Side-chain replacements in a minibinder against an archaeal ferredoxin

The target is a 4Fe-4S ferredoxin from a Candidatus Bathyarchaeota archaeon: MCPRLLSTAVNSKLLRDKHLLLYSKCIEHEHPEILRRFKEGKTALSVCLTEEHINDIGFKLATILLMAKPKEITILTMDGSPHCIQLHFATRQAKRLTNSKTKINHHVIEKGKVYQIEDTTIRTARHLTEIQQMKDRQQQ

The starting design is a minibinder of 65 residues: GSDEEAEALMELMADLLAEVVEENDASEEEIRAYIKLMRKYLRFMGVDEEVIERFIRRQARRYLS

Predicted starting complex, target first:
Amino acid sequence: MCPRLLSTAVNSKLLRDKHLLLYSKCIEHEHPEILRRFKEGKTALSVCLTEEHINDIGFKLATILLMAKPKEITILTMDGSPHCIQLHFATRQAKRLTNSKTKINHHVIEKGKVYQIEDTTIRTARHLTEIQQMKDRQQQ
Amino acid sequence: GSDEEAEALMELMADLLAEVVEENDASEEEIRAYIKLMRKYLRFMGVDEEVIERFIRRQARRYLS
């Protein structure tokens, strides 16, 4: 069982220059084999997006980015889950607020398959008009 | 609601600042950067400026000269 993000001390000796995996806790039960693969070489921290407030998660991430300065963070969530997209947004916002150099990689699981999602796609997901325009062009 | 969320976040912020100072031997420069981050985040949350400034002054007094 991996420790929770909110319960993990911000300690630069433990986190600096590390590759962190932040994942939605439901993946432990839904896709344990995918999680096992993603944990390889990473410091894995779980987030329970139904029990933990996204503003607390976001600020904790900003603290880690500012003070501990990990090398890279991989985000792994379930696509289509109503709370999971929030982790992608909160991590992106934390990076912007701190001007962090940490690399952020986004991944989602859909129908048992893993997809890497570009940062610009995460941004677009907040902009319904851009999504609508893309759909309209495809139907022409 | 949102007042309870803001107060809970400020309690988390104070606990994290103490942890950062004690566990990482944070420099004065790092503490100032962290206090600046706390201010930005509380403004983003829409917390009243007077509440923010009282909270920030208390943290700064405790950790900065």

The site is a largely helical surface of the target, with F59 at its centre. Target N55 and D56 form a polar edge, L66, M67 and L97 offer nonpolar surface, and a loop around V10 lies to one side. The binder covers the site with two helices, surrounding target F59 with L9, M13 and L16 from the first and Y34, L37, M38 and Y41 from the second.

All structures here are computed, and every effect comes from comparing predicted interfaces, not from measurement. Each mutant is made from the template, meaning the best design so far, and is judged against it.

Under K40R, in the second helix, predicted binding is preserved. Lysine and arginine both donate a hydrogen bond to the backbone of target L97, so either long, basic side chain seems able to serve. With nothing gained, the template keeps K40.

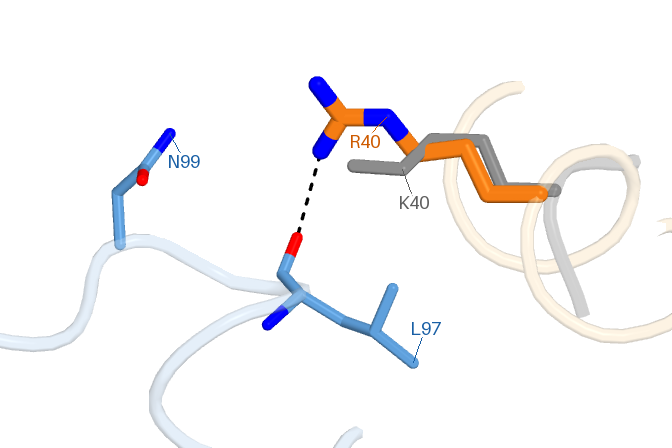
Binder K40R beside target L97 and N99, with the old side chain in gray, the new one in orange and target residues in blue. In every panel, a dashed line is a polar contact in that particular model; a bond that most other predictions lack is treated as absent in the text.

N24W with L37D gives a worse predicted binder. In the template, N24 of the first helix hydrogen bonds to the target loop at V10 and S12, while L37 of the second lies against target F59, A62, L66 and T98. The mutant cannot be placed reliably. Losing the loop bonds and pushing a carboxylate into a nonpolar patch are both plausible costs, but they cannot be separated.

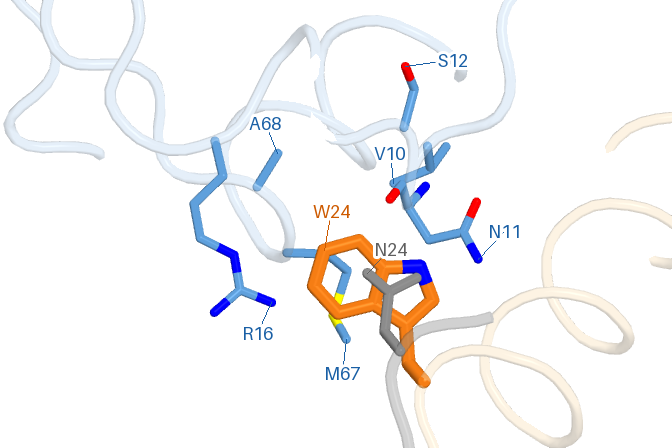
Binder N24W with target V10, N11, S12 and nearby residues.

For M13S, in the first helix, the computed result is a loss relative to the template. Serine still touches target F59, though so short a side chain probably covers less of the ring than methionine does. Contacts at the loop also shift: binder N24 meets target N11, and binder V20 leaves target V10.

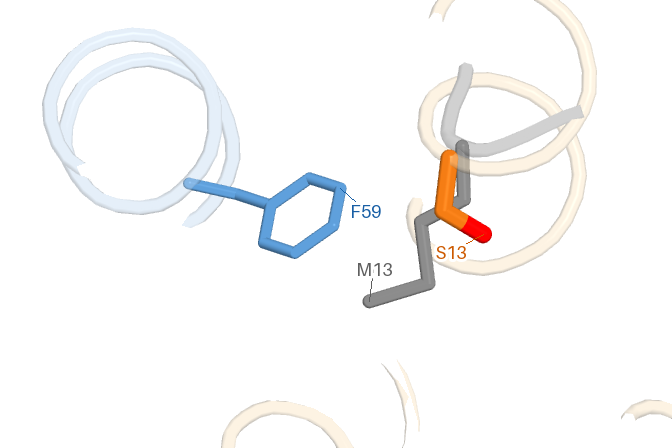
Binder M13S beside target F59.

Under M45K, in the second helix, predicted binding is improved. Methionine merely rests against target N55. Lysine keeps that contact and adds a hydrogen bond to the same residue, which likely suits this polar edge better. K45 is carried forward in the new template.

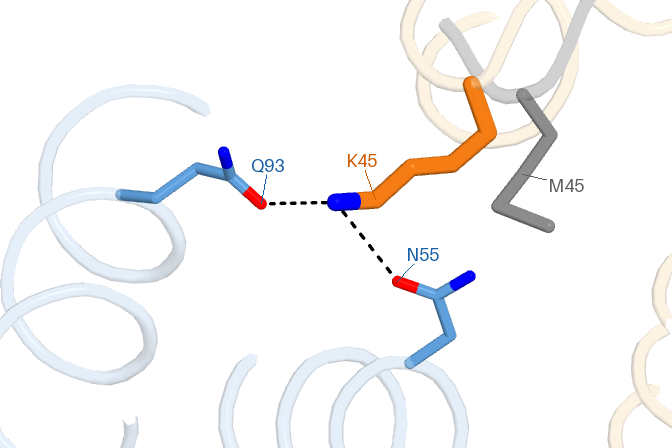
Binder M45K with target N55 and Q93.

L37A with Y41I, both in the second helix, makes a far worse binder in the prediction, with no dependable model of the complex. The template's L37 occupies the nonpolar patch beside target F59. Its Y41 lies against target G58, F59 and L97 and hydrogen bonds to the backbone of N55 and F59. Alanine presumably leaves a gap, and isoleucine has neither ring nor hydroxyl, but the share of each in the loss is unknown.

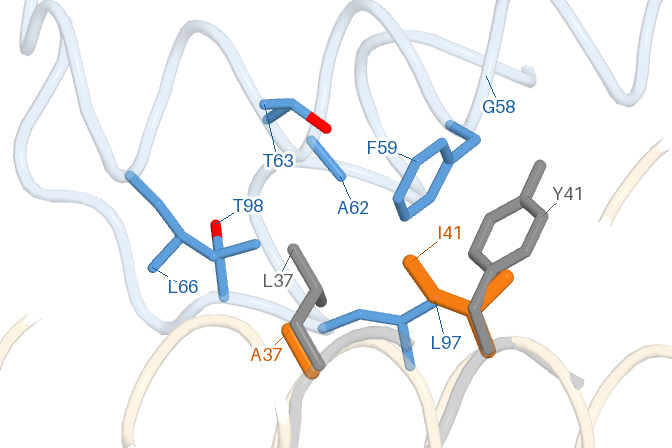
Binder Y41I and L37A with target residues including G58, F59, A62, L66 and L97.

When Y41S is examined alone, the result is a predicted loss against the template. Serine retains contact with target F59 but gives up G58, L97 and both backbone hydrogen bonds. A hydroxyl is apparently not enough: the tyrosine ring supplies packing surface and also holds that group within reach of the target's main chain.

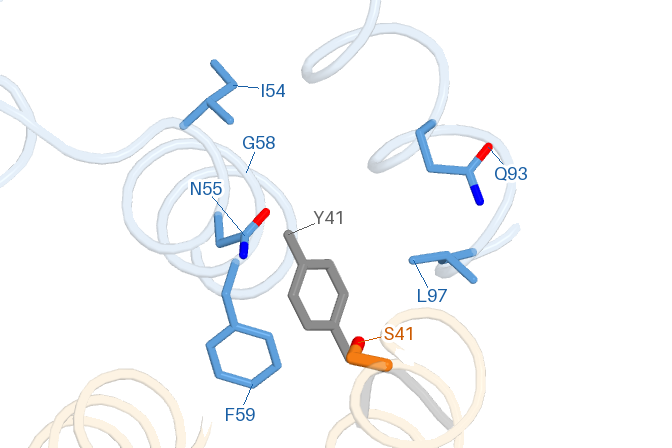
Binder Y41S with target N55, G58, F59, L97 and their neighbours.

Under E23R in the first helix and Y34V in the second, modelled binding is preserved. E23 only grazes target V10 and N11, and arginine finds no lasting partner. Valine keeps the tyrosine's contact with target M67 but loses F59 and T63, including a hydrogen bond to the latter. Meanwhile binder A33 meets target L66 and binder F44 meets target L97, perhaps in compensation. Neither replacement is adopted from this mutant.

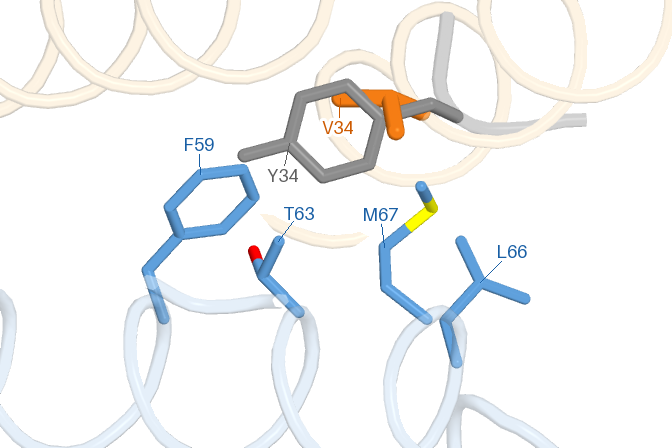
Binder Y34V with target F59, T63, L66 and M67.

M13T with V20R, both in the first helix, gives a far worse predicted binder whose position on the target is uncertain. In the template, M13 touches target F59 and V20 sits between target V10 and M67. Threonine shortens the first side chain, and arginine brings bulk and charge to a small nonpolar contact. Either or both could be responsible.

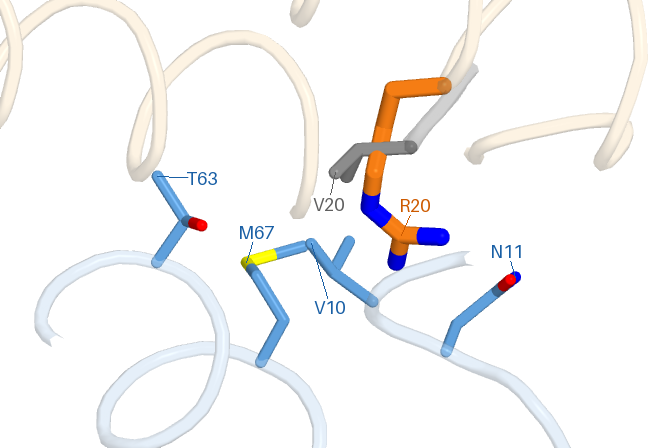
Binder V20R with target V10, N11, T63 and M67.

For M38A, in the second helix, computed binding falls below that of the template. Alanine remains in contact with target F59 but offers it much less surface. Binder Y34 also loses its hydrogen bond to target T63, and a new one between binder E5 and target H53 apparently does not make up the difference.

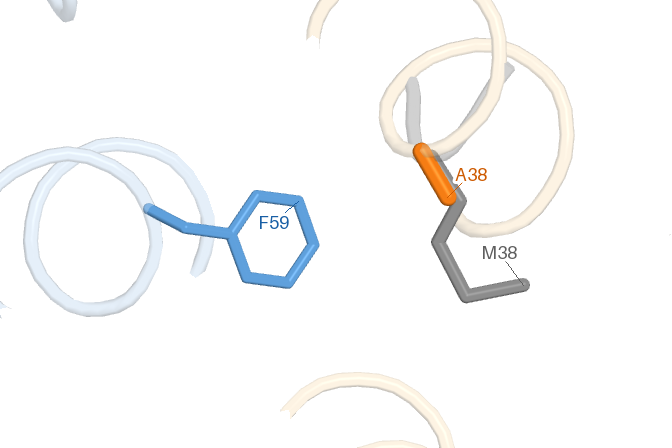
Binder M38A beside target F59.

Under L12F and N24E, both in the first helix, predicted binding is greatly improved. Where leucine touches only target D56, phenylalanine reaches L6, D56, F59 and K60, and binder L16 gains a contact with target T63. Glutamate lies against target N11, without the asparagine's hydrogen bonds to V10 and S12 in this model. The broader packing of the ring is an attractive explanation, although the gain belongs to the pair. Both replacements enter the template.

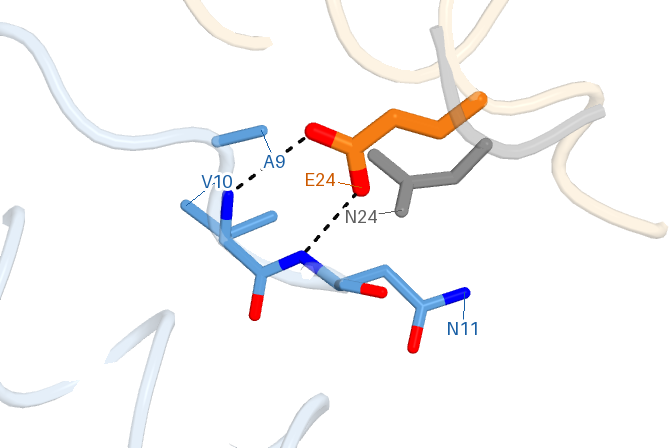
Binder N24E with target A9, V10 and N11, the old binder superimposed on the new pose.

M38N with Y41I yields a far worse predicted binder, for which no trustworthy arrangement emerges. Both positions face target F59 from the second helix. The likely costs are a polar amide in place of methionine against the ring, and the removal of the tyrosine hydroxyl that bonds to the backbone of target N55 and F59.

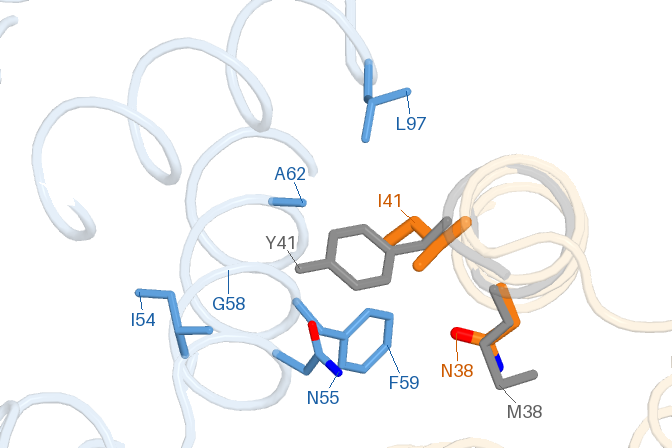
Binder Y41I and M38N with target residues including N55, G58, F59 and L97.

For F12W, the computed result is a large loss relative to the template. Tryptophan keeps target L6 and D56 and even adds a hydrogen bond to the D56 backbone, but it loses F59 and K60, and binder L16 parts from target T63. The larger ring seems unable to settle where phenylalanine does, which suggests that fit matters more here than an extra polar bond.

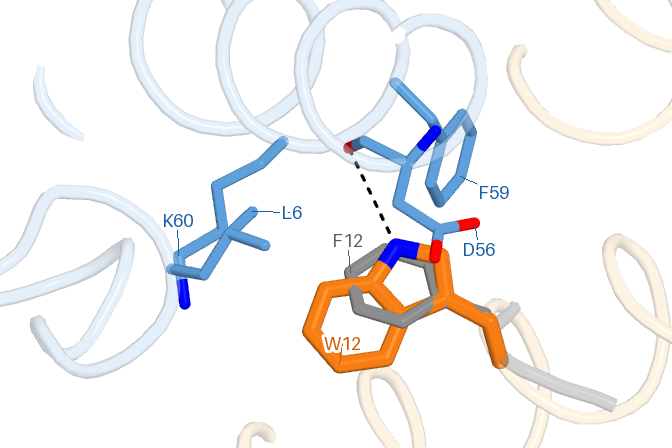
Binder F12W with target L6, D56, F59 and K60.

Under E30L, in the second helix, predicted binding is severely impaired. Glutamate and leucine both lie against target M67, and leucine might seem the more natural partner for a methionine. The contacts do not explain the loss, and E30 stays.

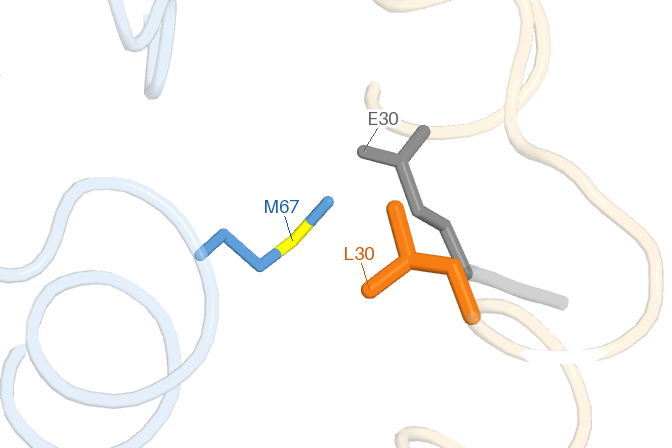
Binder E30L beside target M67.

F12M with K45Y is predicted to make a far worse binder, and its contacts cannot be assigned with confidence. The pair removes the ring that spans target L6, D56, F59 and K60, along with the lysine that hydrogen bonds to target N55. A flexible methionine may substitute poorly for the flat ring, and tyrosine may fit poorly at the polar edge, but neither is tested alone.

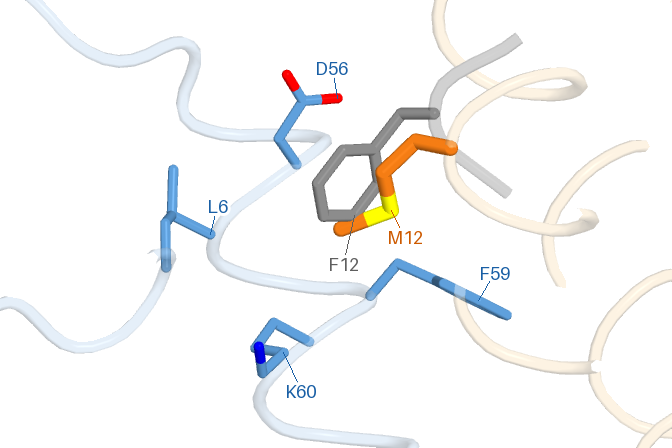
Binder F12M with target L6, D56, F59 and K60.

When Y34V is examined alone, the result is a predicted gain over the template. Here the tyrosine touches target F59, T63 and M67 but has no hydrogen bond to T63. Valine keeps only M67, while binder A33 gains target L66, so the smaller residue may let the second helix settle closer. The same replacement made no difference when paired with E23R. The arginine may have masked a benefit, or tyrosine may have been worth more in that earlier template, where it had its hydrogen bond. V34 is carried forward.

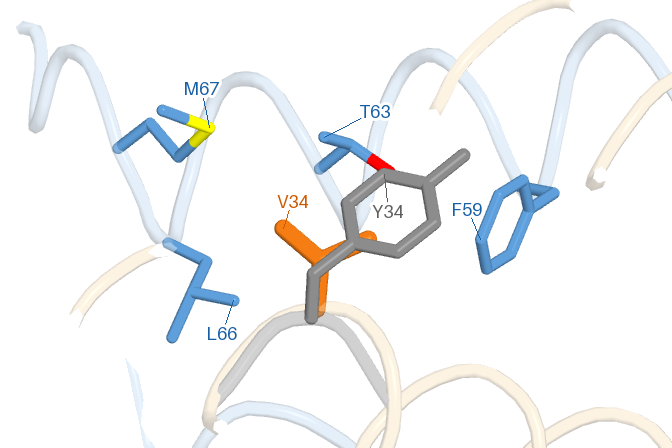
Binder Y34V amid target F59, T63, L66 and M67.

Under M13Q, modelled binding is preserved. Glutamine rests on target F59 as methionine does, while binder K40 gains packing against target L97 and binder E24 loses it against target A9. Set beside the loss with serine, this suggests that reach matters more at this position than strictly nonpolar character. The template keeps M13.

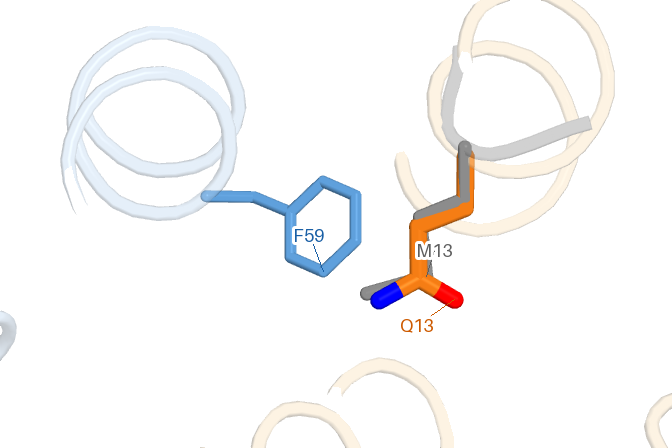
Binder M13Q beside target F59.

L37M gives a worse predicted binder. Methionine touches the same target residues as leucine, namely F59, A62, T63 and L66, but binder K40 loses its hydrogen bond to the backbone of target L97. The branched shape of leucine may seat the helix in a way that the longer, more flexible chain does not. L37 is retained.

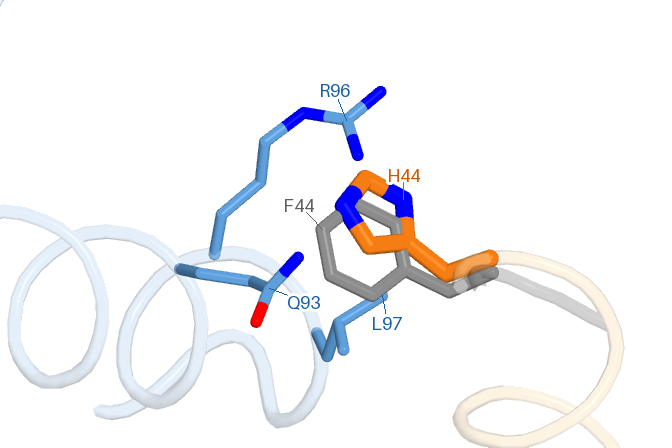
Binder F44H with target Q93, R96 and L97.

For the two second-helix positions 44 and 37, the order of testing is F44H first and then the L37M mutant just described, both on the same template. For F44H, the computed result is parity. Histidine keeps the phenylalanine's contacts with target Q93 and L97 and adds a hydrogen bond to Q93. The new bond may only repay the cost of taking a more polar ring out of water, and F44 stays.

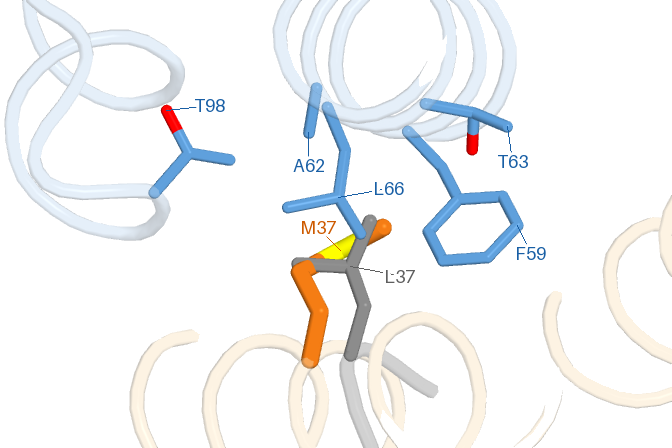
Binder L37M with target F59, A62, T63, L66 and T98.

The best design overall carries L12F, N24E, Y34V and M45K: GSDEEAEALMEFMADLLAEVVEEEDASEEEIRAVIKLMRKYLRFKGVDEEVIERFIRRQARRYLS

It is predicted to bind far better than the starting design, and its interface is modelled with confidence. In this complex, binder E24 lies against target A9 and N11 and hydrogen bonds to the backbone of V10 and N11.

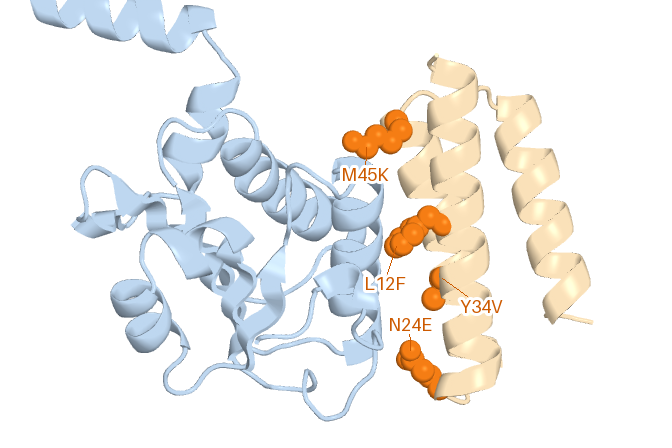
The whole final complex, with the target in pale blue, the binder in pale orange and the side chains that differ from the start as orange spheres.

The predictions favor a binder that encloses target F59 with well-fitted side chains: phenylalanine at binder position 12, leucine at 37, methionine at 38 and a long residue, methionine or glutamine, at 13. Tyrosine at 41 adds both a ring and hydrogen bonds to the target backbone. Around this core they favor lysine at 45 for target N55, and valine at 34 with glutamate at 30 beside target M67. Glutamate at 24 meets the target loop, though its benefit is seen only together with F12. Binder positions 40 and 44 tolerate arginine and histidine respectively. The predictions argue against very short side chains at binder positions 13, 38 and 41, tryptophan at 12, methionine at 37 and leucine at 30, and against adding a hydrogen bond at the expense of packing around target F59.